Engineer: The target is an antibiotic biosynthesis monooxygenase from Streptomyces: MHAVIGVWSMDESRHEEQMRTLRGRIVPEVSALPGLAAAYCAHDPETGKYHTTVVFADESSAAGFKQYLEGQSQAAAQAGVTADTLALAEVVAATAPEGEQQS

The starting binder is a nanobody, numbered sequentially along its chain: QVQLVESGGGLVQAGGSLRLSCAASGFTFFVWRMEWYRQAPGKEREGVADITPNGHGTRYADSVKGRFTISRDNAKNTVYLQMNSLKPEDTAVYYCNVGKGLFTGEGPNYWGQGTQVTVSA

Structure prediction before any mutation:
Amino acid sequence: MHAVIGVWSMDESRHEEQMRTLRGRIVPEVSALPGLAAAYCAHDPETGKYHTTVVFADESSAAGFKQYLEGQSQAAAQAGVTADTLALAEVVAATAPEGEQQS
Amino acid sequence: QVQLVESGGGLVQAGGSLRLSCAASGFTFFVWRMEWYRQAPGKEREGVADITPNGHGTRYADSVKGRFTISRDNAKNTVYLQMNSLKPEDTAVYYCNVGKGLFTGEGPNYWGQGTQVTVSA
Repeated sequence: MHAVIGVWSMDESRHEEQMRTLRGRIVPEVSALPGLAAAYCAHDPETGKYHTTVVFADESSAAGFKQYLEGQSQAAAQAGVTADTLALAEVVAATAPEGEQQS
Repeated sequence: QVQLVESGGGLVQAGGSLRLSCAASGFTFFVWRMEWYRQAPGKEREGVADITPNGHGTRYADSVKGRFTISRDNAKNTVYLQMNSLKPEDTAVYYCNVGKGLFTGEGPNYWGQGTQVTVSA
């Protein structure tokens, strides 16, 4: 499994619009990606930044999604969203519900 | 460079069937929602169908529901439109395109030549 890990800056004056877009378009569209295993977008109230972890079953899906996000930087900026960092990372350990863990 | 190449159009009698194909290249196909549009002479281009990146979610214009089926093959970078029970009002040039990006309400503007579908009475 591989993840795309992001740190994002958002224009706070557009917060309601951006949350509406996140919940109404971004989450549904990400849920429909091939190979998606899990995704989280968390807000850090100390910095105001958002942290994303999007996990895929394989590296090629994660790499393709990272490449897609990199190609969307201008569109994101127009929406008041900037990727501070984007990383492609291998998942080396995870917890899972009982009965889903691998031996 | 992004390329979208439509094919499979032709002349068919009412009640007939056609299968359109759209071959895509130059972008990361599997992360994009794909859409079919059509434009009849003297009309604006209209949406016909769209499909989610994983192929599990589909939407159709009311005028084609139950008759048309959109599908995709991510291994072949291809999206399809199966058109059954064709009517003269389905006569149009058919185009595929990519859907909206995550951050904008509008998709990229990659229009090709399309494929002509003509349905005779």

How does it sit?

Analyst: Mostly against helices. In CDR1, Thr28, Phe30, Val31 and Trp32 cover a patch including target Leu33, Gly64 and Tyr68, while binder Arg33 forms a salt bridge with target Glu29. CDR2 meets target Ala32, and CDR3 lays Leu102 and Phe103 on a largely hydrophobic surface. All structures and effects here come from computed predictions, not measurements.

Engineer: What does Lys100Gln/Leu102Pro do to the binder?

Analyst: It ranks far worse than the start, our baseline until a candidate beats it. Binder Leu102 normally rests against target Ile26 and Tyr68, its backbone hydrogen-bonding to Arg25 and Tyr68, while Lys100 has no steady partner. Proline lacks a backbone NH and may disrupt this arrangement, but no reliable pose emerges.

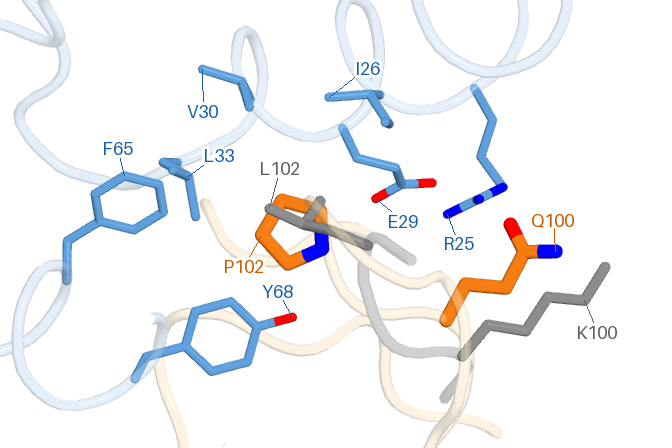
Leu102Pro/Lys100Gln near target Arg25, Ile26 and Tyr68, with old side chains gray, new ones orange and target residues blue. These views use one predicted model apiece and draw its polar contacts as dashes; the text counts only contacts that most of the models share.

Engineer: And Phe103Leu/Gly105Ser?

Analyst: Predicted binding is weaker. Leucine keeps the ring's contacts with target Trp8, Leu69, Gln72 and Ala76 but misses Ala75, perhaps filling the site less well. Serine loses glycine's faint contact with target Arg25, and binder Trp32 leaves target Gln72.

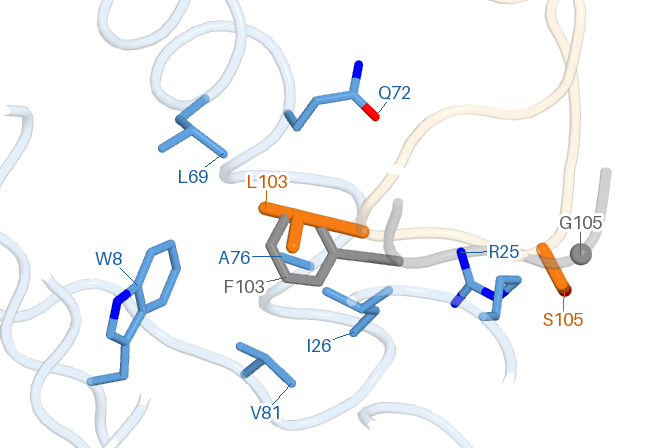
Phe103Leu/Gly105Ser near target Trp8, Leu69 and Gln72.

Engineer: What about Val31Tyr/Asn54Lys?

Analyst: Predicted affinity decreases sharply. In the baseline, Val31 nestles against target Leu33 and Tyr68, and binder Asn54 hydrogen-bonds to the backbone of target Ala32. The larger replacements may not fit, though the candidate cannot be placed reliably.

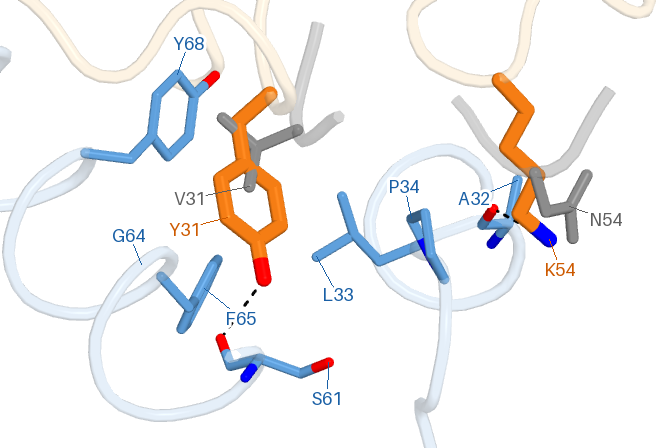
Val31Tyr/Asn54Lys near target Ala32, Leu33 and Tyr68.

Engineer: How does Thr28Val/Gly101Thr/Gly107Asn fare?

Analyst: It ranks better and becomes the baseline. Val28 keeps target Gly64 and adds Gln67, and the backbones of binder Thr101 and Phe103 now hydrogen-bond to target Arg25. Threonine may steady the loop where glycine only grazes the target. Binder Asn107 has no steady contact, and Trp32 and Leu102 lose some packing. No substitution can take sole credit.

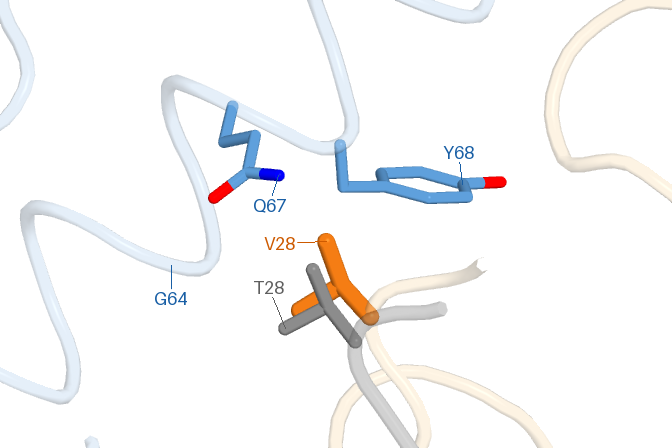
Thr28Val beside target Gly64, Gln67 and Tyr68.

Engineer: Then Phe30Tyr/Phe103Tyr/Thr104Asp?

Analyst: This is predicted to be very damaging. Residue 103 shifts from target Trp8 and Leu69 toward Thr21 and Ala79, possibly because a hydroxyl suits the original hydrophobic site poorly. Tyr30 bonds to the backbone of target Ser60 but leaves Pro34 and Gly64. Asp104 loses target Ala75, and binder Leu102 loses its bond to target Tyr68.

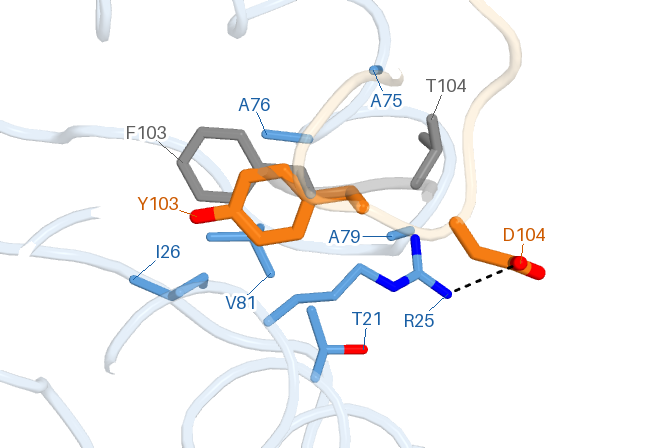
Phe103Tyr/Thr104Asp near target Thr21, Ala75 and Ala79.

Engineer: What happens with Phe30Tyr/Thr52Tyr/Leu102His?

Analyst: It ranks far worse, with no dependable pose. Polar histidine may suit target Ile26 less than leucine does, and tyrosine could crowd target Ala32, where binder Thr52 sits.

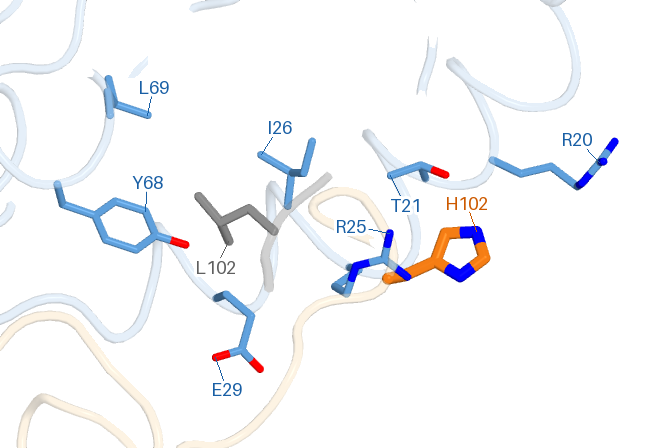
Leu102His overlaid on the baseline pose, near target Ile26, Glu29 and Tyr68.

Engineer: And Lys100Gln/Thr101Arg?

Analyst: Predicted binding is much weaker. Binder Thr101 bonds through its backbone to target Arg25, so arginine might bring like charges together. Without a trustworthy pose, that remains a guess.

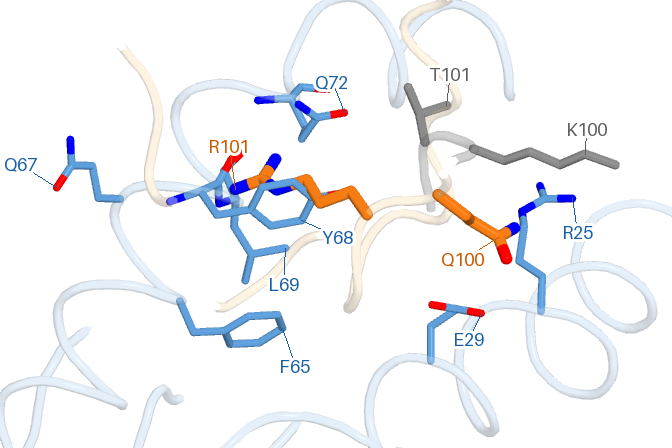
Thr101Arg/Lys100Gln overlaid on the baseline pose, near target Arg25 and Gln72.

Engineer: What of Thr52Val/Lys100Thr/Leu102Gln?

Analyst: Predicted affinity decreases greatly, and the placement is uncertain. Glutamine puts a polar amide where leucine meets target Ile26 and Tyr68, a plausible cost that cannot be separated from the other substitutions.

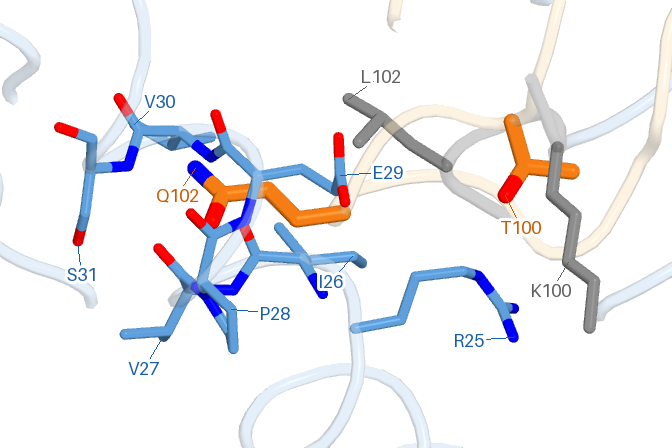
Leu102Gln/Lys100Thr overlaid on the baseline pose, near target Arg25, Ile26 and Glu29.

Engineer: How about Asn54Arg/Thr101Gly/Phe103Gln?

Analyst: That ranks far worse and yields no convincing complex. It removes both the amide that bonds to target Ala32 and the ring against target Trp8 and Leu69, while glycine may loosen CDR3.

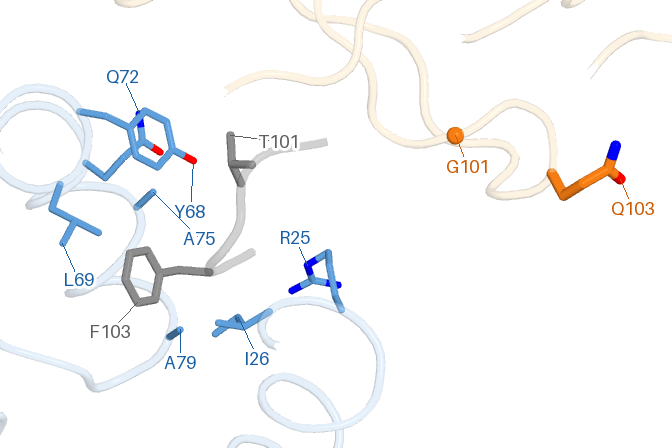
Phe103Gln/Thr101Gly overlaid on the baseline pose, near target Arg25, Leu69 and Gln72.

Engineer: What does Val31Leu/Gly105Lys do?

Analyst: It is predicted to be highly damaging, although Lys105 gains a salt bridge with target Glu17. Leu31 trades target Leu33 for Gly64, which binder Phe30 loses. Binder Val28 also leaves target Gln67, and Phe103 loses its bond to target Arg25. The longer leucine may displace its neighbours.

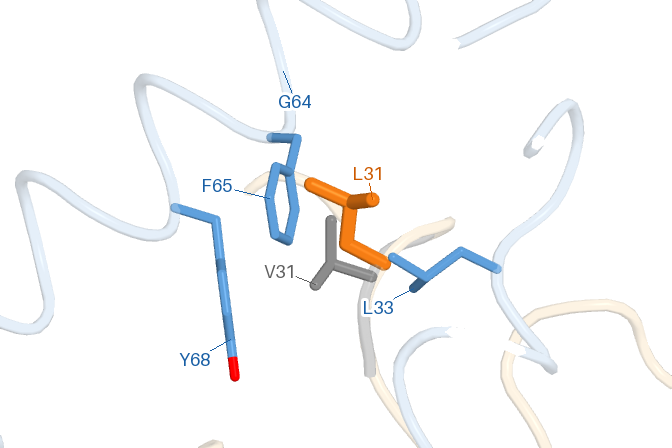
Val31Leu among target Leu33, Gly64, Phe65 and Tyr68.

Engineer: And Val31Asn/Asn54Thr/Thr104Ser?

Analyst: Predicted binding is far weaker, with no reliable pose. Residue 31 turns polar beside target Leu33 and Phe65, threonine may not reach target Ala32 as asparagine does, and serine offers target Ala75 less surface.

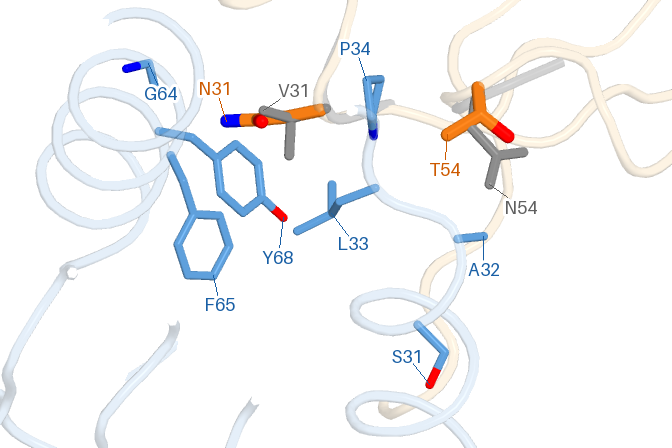
Val31Asn/Asn54Thr overlaid on the baseline pose, near target Ala32, Leu33 and Tyr68.

Engineer: Where does Phe103Ile/Thr104Asp land?

Analyst: It ranks far worse and cannot be positioned with confidence. Branched isoleucine may not replace a flat ring against target Trp8, and aspartate brings charge beside nonpolar target Ala75.

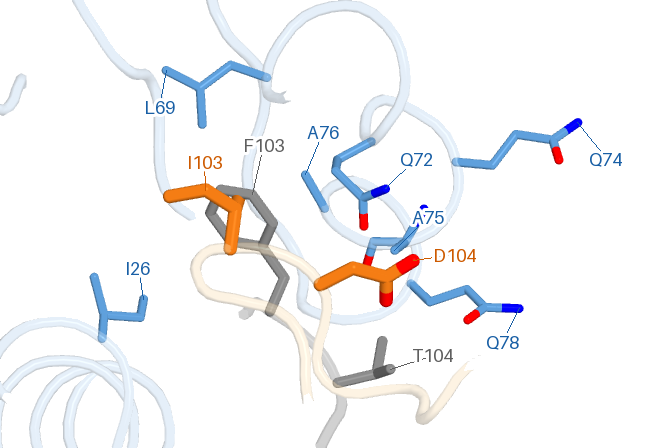
Phe103Ile/Thr104Asp overlaid on the baseline pose, near target Leu69, Ala75 and Ala76.

Engineer: And Thr101Ser/Thr104Asp?

Analyst: Predicted affinity decreases. Ser101 keeps the backbone bond to target Arg25 and adds a hydrogen bond to Gln72. However, Asp104 only brushes target Ala75, and binder Phe103 leaves target Ile26. Poorer packing at 104 may outweigh the new bond.

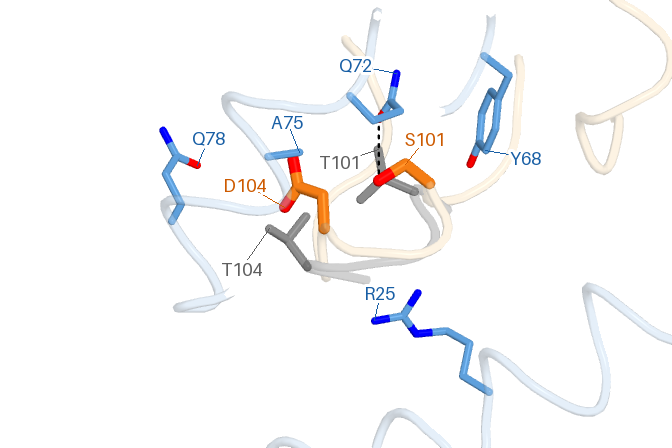
Thr101Ser/Thr104Asp near target Arg25, Gln72 and Ala75.

Engineer: What about Lys100Pro/Leu102Ile?

Analyst: Predicted binding is stronger, making this the baseline. Ile102 preserves leucine's backbone bonds and its packing against target Ile26, Glu29 and Tyr68. Pro100, like lysine, has no steady partner but may stiffen the loop. Binder Thr101 exchanges its bond to target Arg25 for one to Gln72 and touches Ala75. Binder Trp32 regains target Gln72, while Phe103 loses target Ile26. Either substitution could be responsible.

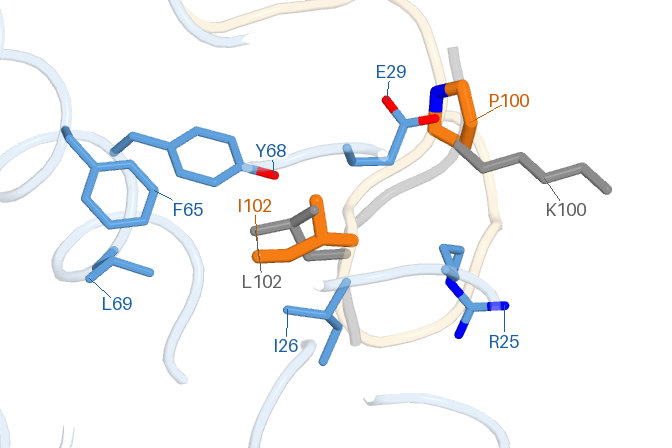
Leu102Ile/Lys100Pro near target Arg25, Ile26, Glu29 and Tyr68.

Engineer: How does Asn54Tyr/Phe103Val compare?

Analyst: It ranks far worse, leaving no credible pose. Valine is probably too short to span target Trp8, Leu69 and Ala76, and tyrosine lacks the amide that bonds to target Ala32.

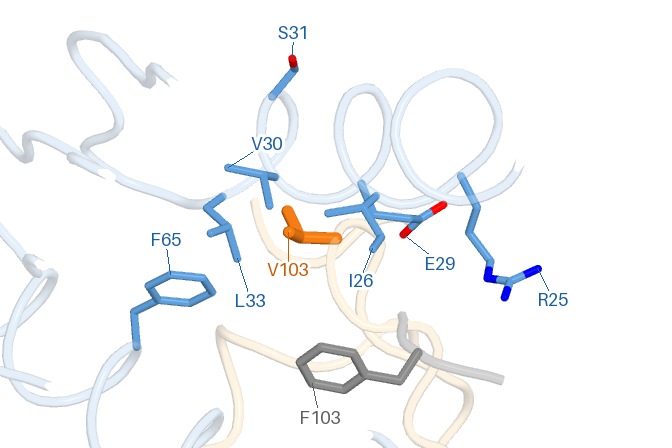
Phe103Val overlaid on the baseline pose, with target Arg25, Ile26 and Phe65.

Engineer: And Thr101His/Thr104Trp?

Analyst: Predicted affinity decreases steeply. Both threonines lie against target Ala75, where bulky rings may not fit, though the new pose is too uncertain to confirm that.

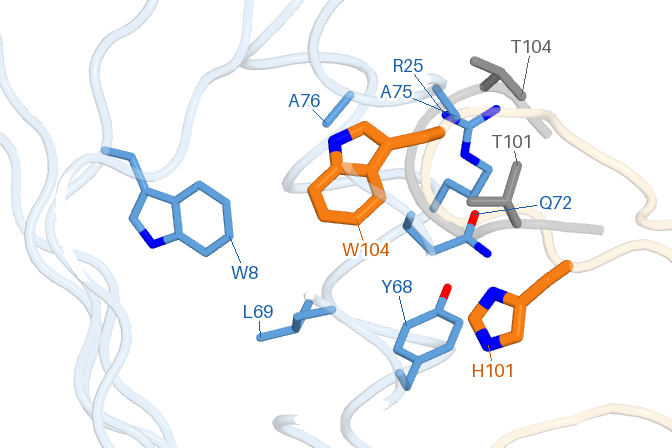
Thr104Trp/Thr101His near target Arg25, Gln72 and Ala75.

Engineer: What comes of Val28Ile/Pro100Gln/Ile102Pro?

Analyst: Predicted binding is much weaker. Ile28 keeps valine's contacts, and Gln100 merely grazes target Arg25 and Glu29. Pro102 still touches target Tyr68 but loses the backbone bond to it, as a missing NH would suggest, along with packing against target Ile26 and Glu29. Binder Trp32 and Thr101 also release target Gln72.

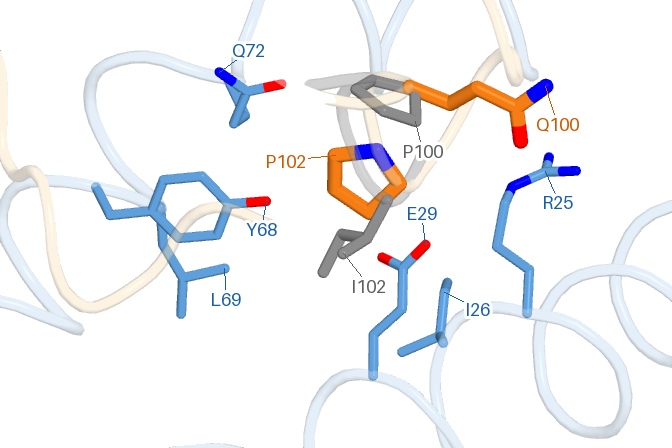
Ile102Pro/Pro100Gln near target Ile26, Glu29 and Tyr68.

Engineer: And Val28Thr/Thr101Asn/Thr104Asn?

Analyst: It is predicted to be tolerated, ranking about the same, so the baseline stays. Thr28 hydrogen-bonds to target Gln67 instead of packing there, and Asn101 keeps the bond to target Gln72. Asn104 retains target Ala75 and bonds to Gln78. The new bonds may only repay the cost of shedding water.

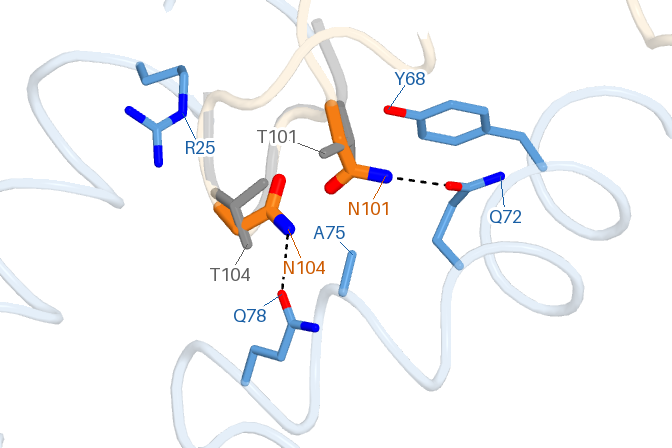
Thr101Asn/Thr104Asn near target Gln72, Ala75 and Gln78.

Engineer: Which design is best overall?

Analyst: The one carrying Thr28Val/Lys100Pro/Gly101Thr/Leu102Ile/Gly107Asn, which ranks far better than the start and has a confidently predicted interface: QVQLVESGGGLVQAGGSLRLSCAASGFVFFVWRMEWYRQAPGKEREGVADITPNGHGTRYADSVKGRFTISRDNAKNTVYLQMNSLKPEDTAVYYCNVGPTIFTGENPNYWGQGTQVTVSA

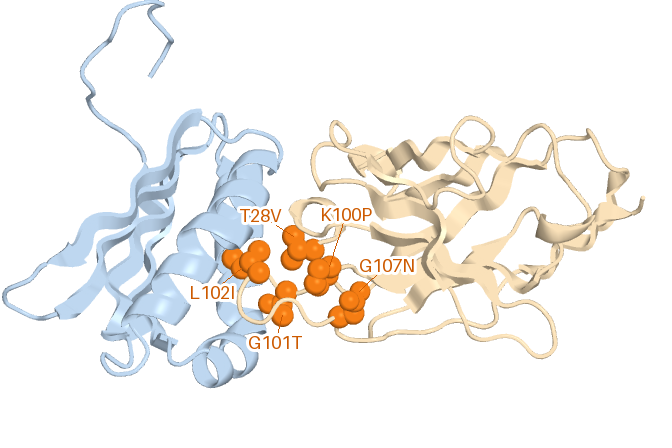
The final complex, target pale blue and binder pale orange, with side chains that differ from the start as orange spheres.

Engineer: What does this target want from a binder?

Analyst: The predictions favor a hydrophobic CDR3 tip: isoleucine or leucine at binder position 102, its backbone free to bond with target Arg25 and Tyr68, and phenylalanine at 103 against target Trp8 and Leu69. They favor keeping compact Val31 on target Leu33, Asn54 on target Ala32, the binder's aromatic Phe30 and Trp32, and Arg33 paired with target Glu29. Threonine or asparagine suits 101 and 104, valine or threonine suits 28, and proline fits at 100.

They disfavor proline or polar side chains at 102, the replacements tried at 31, 54 and 103, bulk at 101 or 104, and aspartate at 104. Because every candidate combines substitutions, these preferences remain inferences.